# Designing a nanobody against an HTH tetR-type domain-containing protein

Target, an HTH tetR-type domain-containing protein: MPVDGRVARGDATRRIVLRRAVDIASVEGLDGLSLGRLATELDLSKSGVFALFGSKEELQLAAVETASAIFAENVVEPTLEVEQGIARLRALCANWLDYSERRVFPGGCFFFNTGAEFDARTGRVHDAVANASRAFAQFIRSTAVEARKAGHLRESVDVNRLAFELHALGRAANADSVMFGGTEPYALARAAITARLDAAAVP

Starting nanobody, numbered sequentially along the chain: EVQLVESGGGLVQPGGSLTLSCAASGFTIVFFVMAWYRQAPGKKRELVAYILRDGSADYMKSVKGRFTISRDNAKNSVYLQMNSLRAEDTAVYYCAAGYRPDRFKYWGQGTLVTVSS

A model of the two together, with the target as the first chain:
């Protein structure tokens, strides 16, 4: 685990494989991942790819971790650069819808799609997907809590209900756009989110 | 506004133990890979341990078996349990947060650990 030596070679190949894995999983699900398929598609030896992960389950867990990093870089990082309060809450919603609409993952939001795949299951992969989904729900809620503490939302606002409503609008936009195509669901969600936040905001 | 604040450093005798704490504010650590780094006088900053979002951890060779990194997402905190301390562990210890285990964006100011008779 030397800091510099491990990054230069093995980590680079692992990242390339995992980037392809998350893209496949976003469309076909985590069940659709195969070490052999990834090796063939990337022109790598099967034994080499197997040595990186060891099993399909470990590949699936690594894919969830990789998708979490990509999600955080596209949604969380730009949101945290906006000052705390309602501005950050507006930025969170905007960044999240943009991430879904731009197809940062080709199948839409990785976590909504893999969440539906694994929601009724048990095991390590279920737990990883559930924890990632819970973390995002908590991020929306905590951002709303801080906006109310800053005096930007009316004191009467139920931040748990607000967070649920904002999350639901983004989920619906992603689901409809992935299922039916087009970007109209995101336009509807943006309008609904704007109206909801304007209604919650202190005049 | 994003901040990491370390605590728990101090003077300890060889063979002793310390627990370092890192409290995060302005963000939730659930999205982050968390790490402890250290820097001894006149030396480069080096990675001691990191812990992934799912709790999986890895350690530099010289501390493996002696140090344990842990995270408590509910308390928005990360810990480093340091056992069997040696003079070579003397350093300023820094908490770090990033999105990947080799790229850390947010850093604390550090807490000094001195292992000395």

All structures and binding effects described here are computed predictions, not laboratory measurements.

## CDR contacts with the target helices

Versus the starting design, the D58I and Y99H variant is probably a far weaker binder. In CDR3, Y99 rests against target A72, E73 and E77, whereas the smaller H99 only grazes them, and the binder shifts position. CDR2 position 58 makes no steady contact in either form, so Y99H is the likelier cause, though it is not isolated.

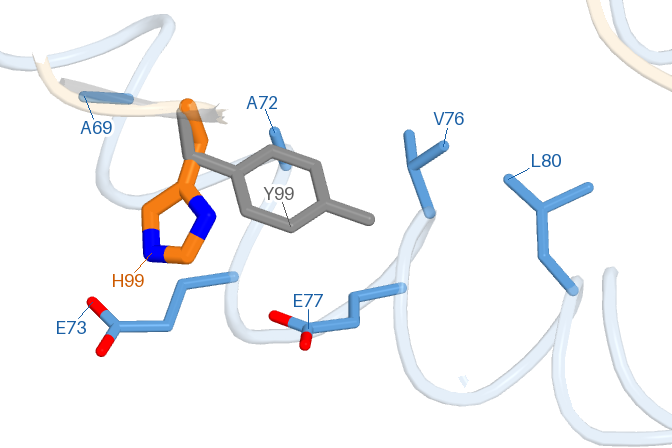
Y99H with target A72, E73 and E77, showing the old side chain in gray, the new one in orange and target residues in blue. In every panel, a dashed line is a polar contact in that particular model; the text follows the consensus of the predictions, so the two can differ.

The binder bearing T28I and V30G is predicted to outperform the starting design. In CDR1, T28 only brushes target F139, while I28 packs against both Q138 and F139. G30 gives up most of the valine's contact with target A135. The added hydrophobic packing may outweigh that loss. Both replacements are carried forward.

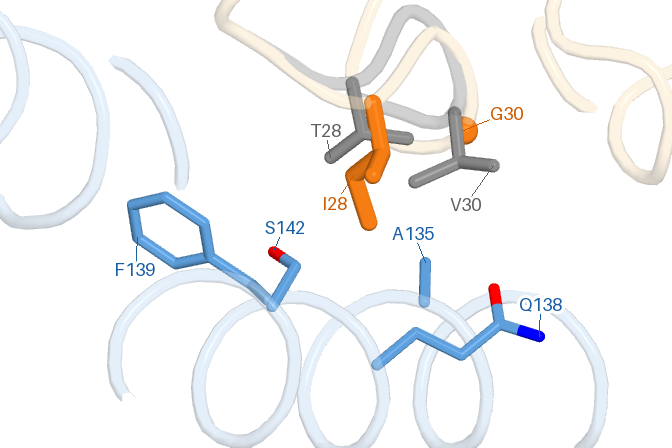
T28I and V30G with target A135, Q138 and F139.

The R53F and Y99M variant is expected to bind far less tightly than the best design so far. In CDR2, R53 forms a salt bridge with target E65 and lies against S68 and A69. Phenylalanine cannot supply that charge, and methionine removes the ring at binder position 99. The variant cannot be placed reliably, so its contacts are unknown.

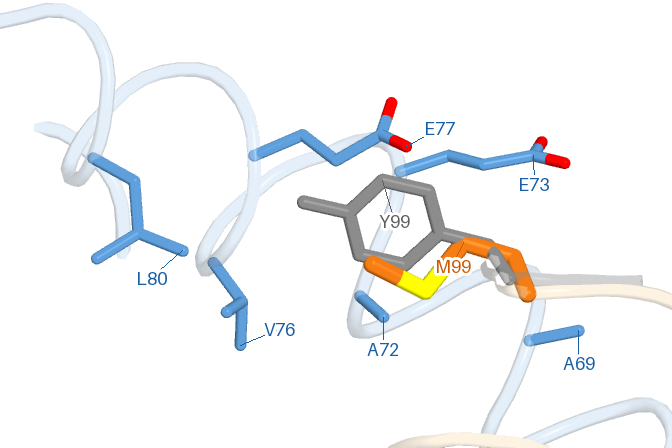
Y99M with target A72, E73 and E77.

Together, I28Y and G30V likely disfavor complex formation. Y28 keeps target F139 but trades Q138 for S142, and V30 regains target A135. Nearby, binder F31 loses its contact with target F71, suggesting that the added bulk changes how CDR1 sits.

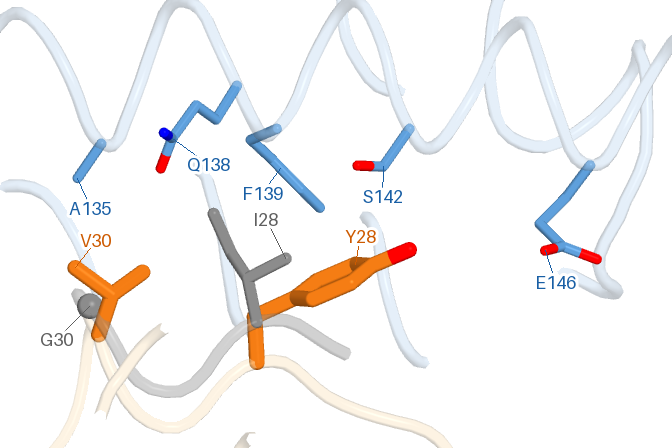
I28Y and G30V with target A135, Q138, F139 and S142.

## CDR2 and the surface around target E65

Versus the best design so far, the L52F variant is probably the weaker binder. Leucine and phenylalanine both lie against target E65, so the contacts do not explain the difference.

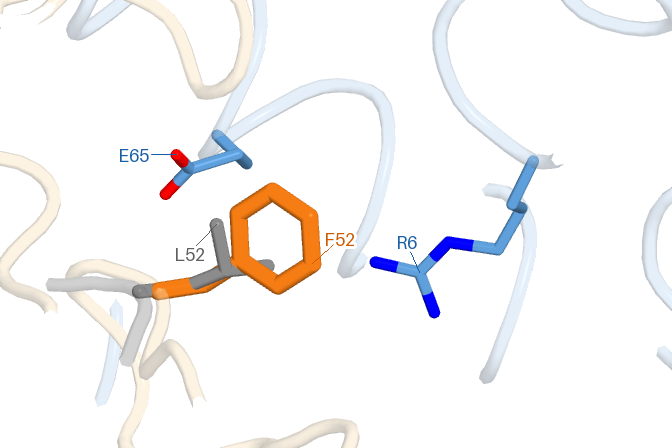
L52F with target R6 and E65.

The binder bearing R53Y and Y99F is predicted to fall far short of the best design so far. F99 keeps the tyrosine's contacts and adds target V76, while binder F32 gains target L80. Y53, however, retains only target S68, losing A69 and the salt bridge to E65. The extra nonpolar contacts apparently cannot compensate.

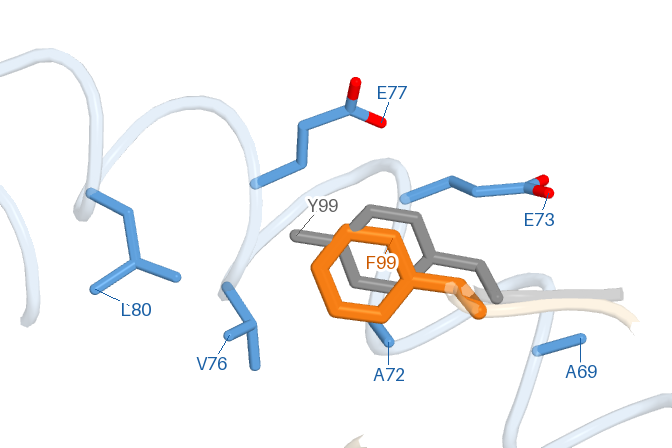
Y99F with target A72, E73, V76 and E77.

With R53Y alone, the modelled complex is far less tight than that of the best design so far. No dependable binding position emerges. This isolates the cost of replacing R53, probably because tyrosine offers no positive charge to target E65.

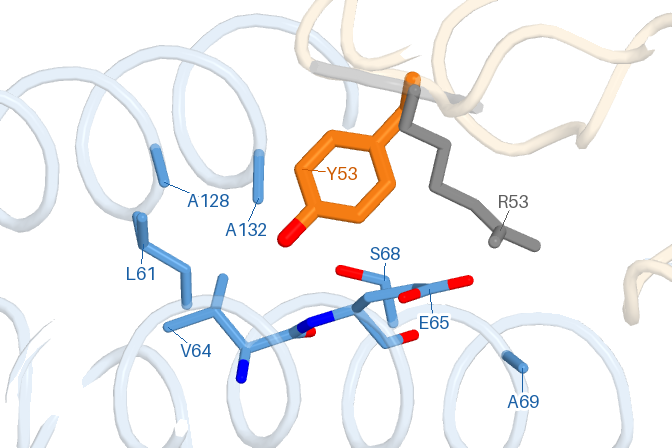
R53Y with target E65, S68 and A69.

R53Q is predicted to strongly disfavor complex formation. Again the binder's placement is uncertain. Glutamine is polar and flexible but shorter than arginine and neutral, which suggests that polarity alone is not enough beside target E65.

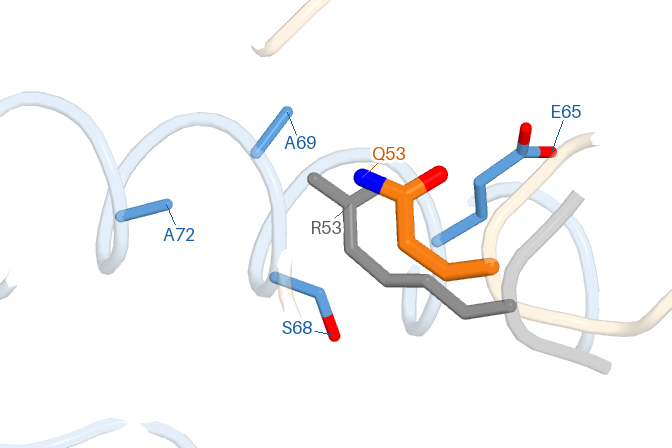
R53Q with target E65, S68 and A69.

## The hydrophobic patch and the charged contacts

Versus the best design so far, the L52Y and D102L variant is expected to be the weaker binder. Y52 contacts target E65 as leucine does. In CDR3, L102 exchanges the aspartate's salt bridge with target R15 for packing against V7, and binder K105 loses its bridge to target E81. The two lost charge pairs are a plausible cause, but Y52 may contribute, given the L52F result.

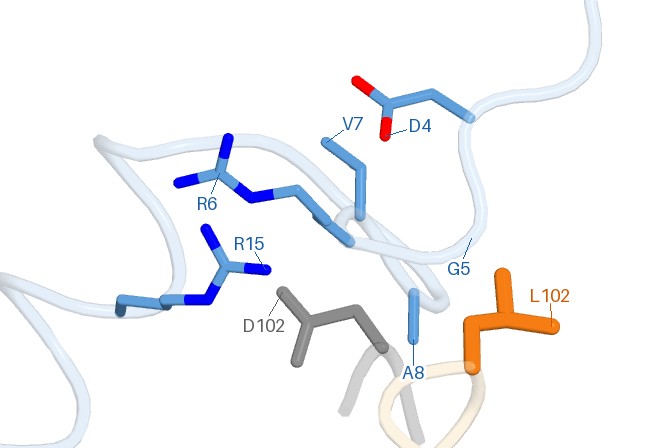
D102L with target V7 and R15.

The binder bearing F31L and F104W outperforms the best design so far in the predictions. In CDR1, L31 keeps target V76, A135 and F139 but gives up F71 and F136. Binder F32 gains target V76, and R53 adds a backbone hydrogen bond to target E65. The smaller leucine may let the loops settle better, although an indirect effect of W104 is possible: neither side chain at that CDR3 position contacts the target steadily. Both replacements are carried forward.

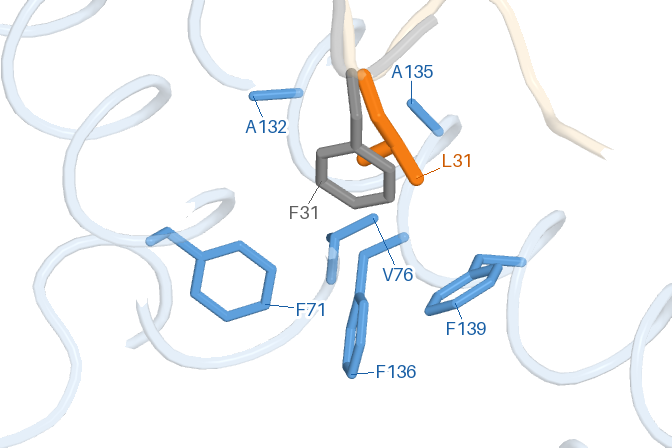
F31L with target F71, V76, A135, F136 and F139.

The L52R and R53Q variant is computed to bind far less tightly than the best design so far. L52 and R53 both contact target E65, and their replacements yield no trustworthy arrangement of the complex. An arginine one position earlier does not appear to stand in for R53.

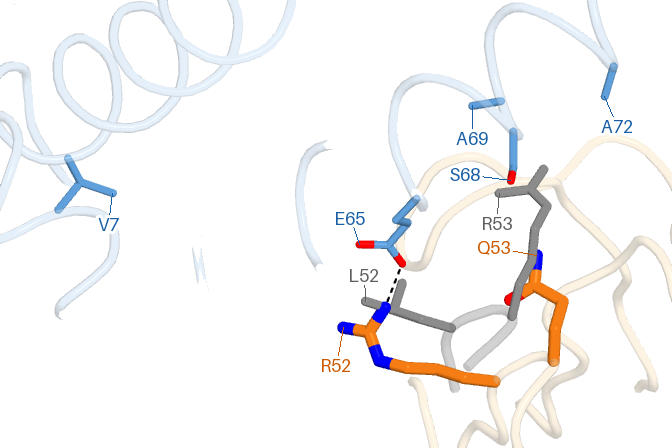
L52R and R53Q with target E65, S68 and A69.

R100I likely disfavors complex formation. In CDR3, R100 lies against target A69 and E73 and forms a salt bridge with the latter, while I100 merely skims A69. Binder R53 also loses target A69, and binder R103 loses its bridge to target E77. A short, branched hydrocarbon seems poorly suited to this acidic stretch.

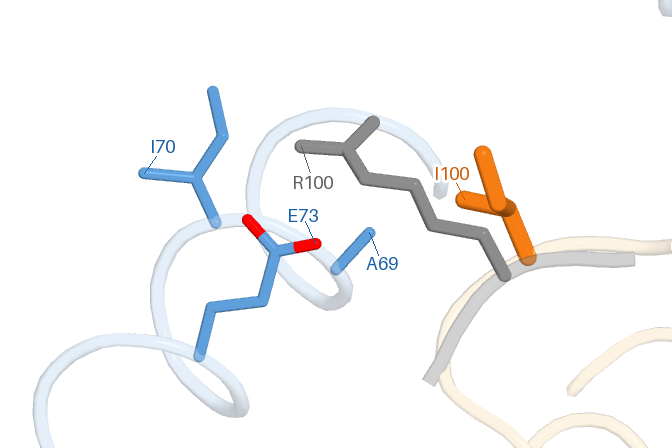
R100I with target A69, I70 and E73.

Versus the best design so far, the R103K variant is predicted to be the weaker binder. R103 in CDR3 bridges to target E73 and E77, but K103 makes no lasting contact. Binder R53 and R100 also lose packing against target A69 and E73, respectively. Since the charge is unchanged, arginine's reach and broad guanidinium group may be what matters.

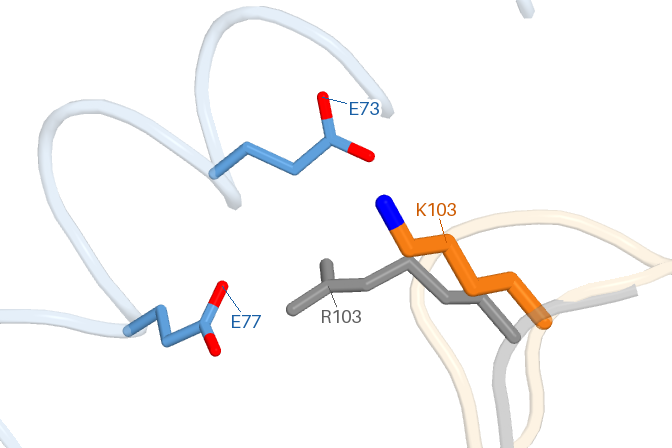
R103K with target E73 and E77.

## The CDR2 turn and CDR1

The binder bearing I29L and R53G is expected to underperform the best design so far by a wide margin. I29 in CDR1 has no steady target contact, whereas glycine removes the whole side chain that pairs with target E65. The variant has no reliable modelled position, and R53G is the more plausible cause.

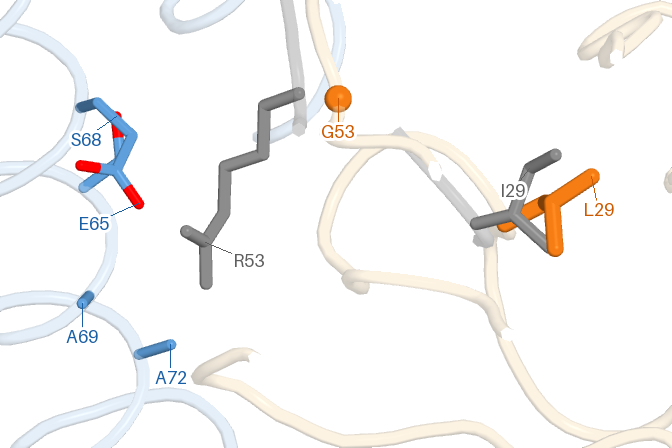
I29L and R53G with target E65, S68 and A69.

The D54V variant forms a tighter predicted complex than the best design so far. In CDR2, D54 makes only glancing contact with target L61 and E65. V54 nestles against target V64, E65 and A128 and forms a backbone hydrogen bond to E65. Valine probably helps both by adding nonpolar packing and by removing a negative charge beside a glutamate. D54V is carried forward.

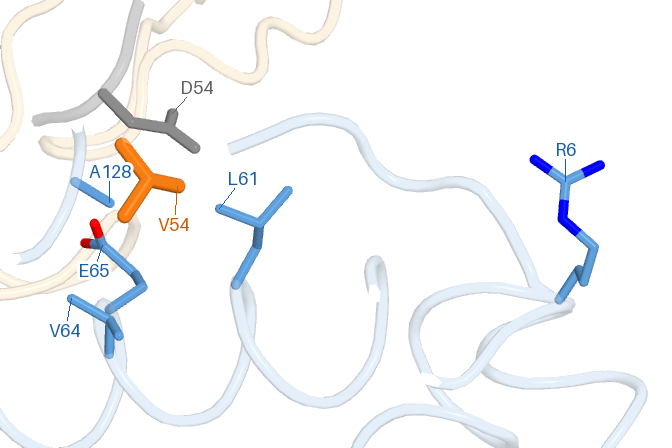
D54V with target L61, V64, E65 and A128.

Together, L31Y and R53H are predicted to strongly disfavor complex formation. Tyrosine brings bulk and a hydroxyl to the position facing target V76, A135 and F139, while the shorter, mostly neutral histidine is unlikely to preserve the salt bridge to target E65. Either could hurt, and the structure is too uncertain to show new contacts.

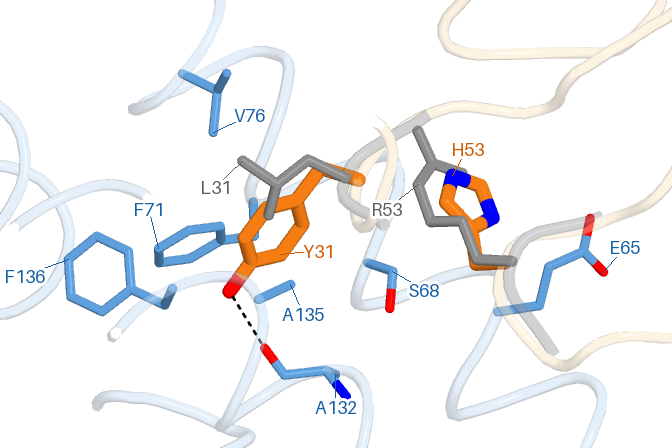
L31Y and R53H with target E65, S68, V76 and A135.

Versus the best design so far, the I29L and R53G variant, now made with V54 present, is predicted to be a far weaker binder. This time its contacts can be read. L29, like I29, has no steady partner. G53 keeps the backbone hydrogen bond to target E65 but loses the salt bridge and packing, while binder I28 and F32 lose target A135 and V76, respectively. The backbone bond alone seems insufficient.

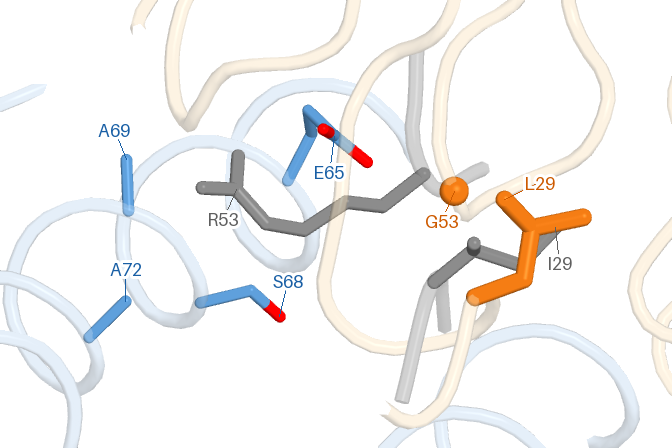
I29L and R53G with target E65, S68, A69 and A72.

The binder bearing R53V and D58E is computed to underperform the best design so far. V53 keeps the backbone hydrogen bond and packing against target E65 and S68, but loses A69 and the salt bridge. Binder Y99 and R100 also lose packing against target V76 and E73, respectively. Position 58 still has no steady contact, so the missing arginine is the likelier explanation.

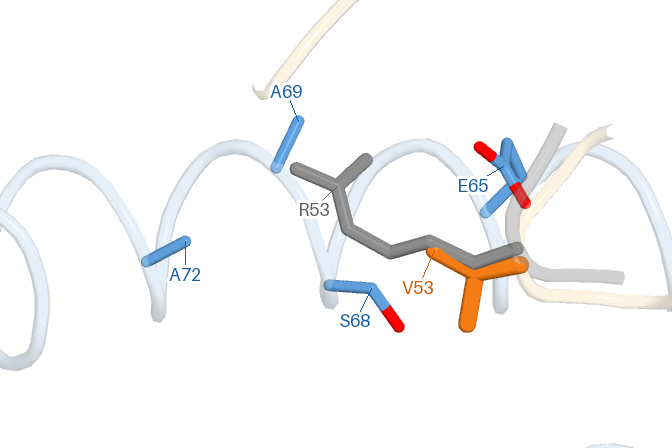
R53V with target E65, S68 and A69.

## The whole interface

The best design overall carries T28I, V30G, F31L, D54V and F104W. It is predicted to bind far better than the starting nanobody, and its interface is modelled with confidence.

Final sequence: EVQLVESGGGLVQPGGSLTLSCAASGFIIGLFVMAWYRQAPGKKRELVAYILRVGSADYMKSVKGRFTISRDNAKNSVYLQMNSLRAEDTAVYYCAAGYRPDRWKYWGQGTLVTVSS

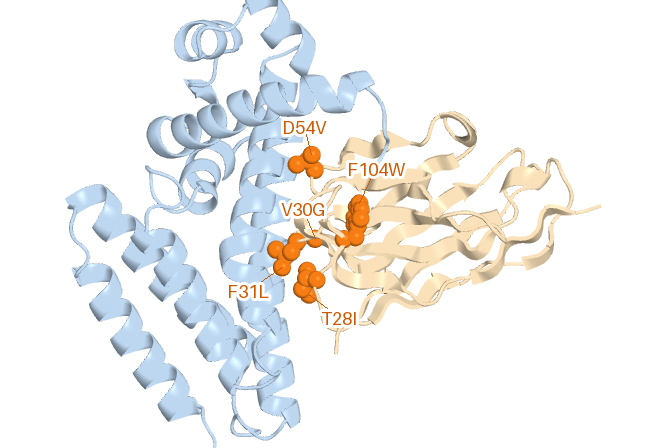
The final complex, with the target in pale blue, the binder in pale orange and side chains that differ from the start as orange spheres.

The predictions favor a binder that meets the target's acidic helix with arginines. The clearest case is R53 opposite target E65, since every variant replacing it fares worse, usually much worse. R100 is preferred over isoleucine and R103 over lysine near target E73 and E77. Binder K105 also pairs with target E77, and Y99 lies along the same helix. Y99 and D102 seem worth keeping, although neither is replaced on its own.

Around these contacts, the predictions favor medium-sized aliphatic side chains: I28 and L31 on the patch formed by target V76, A135 and F139, L52 beside target E65, and V54 against target V64 and A128. Of the retained replacements, only D54V earns individual credit, as I28 arrives with G30 and L31 with W104. The changes to avoid are removing the interface arginines, placing an aromatic ring at binder position 52, enlarging positions 28 and 30 together, and returning aspartate to position 54.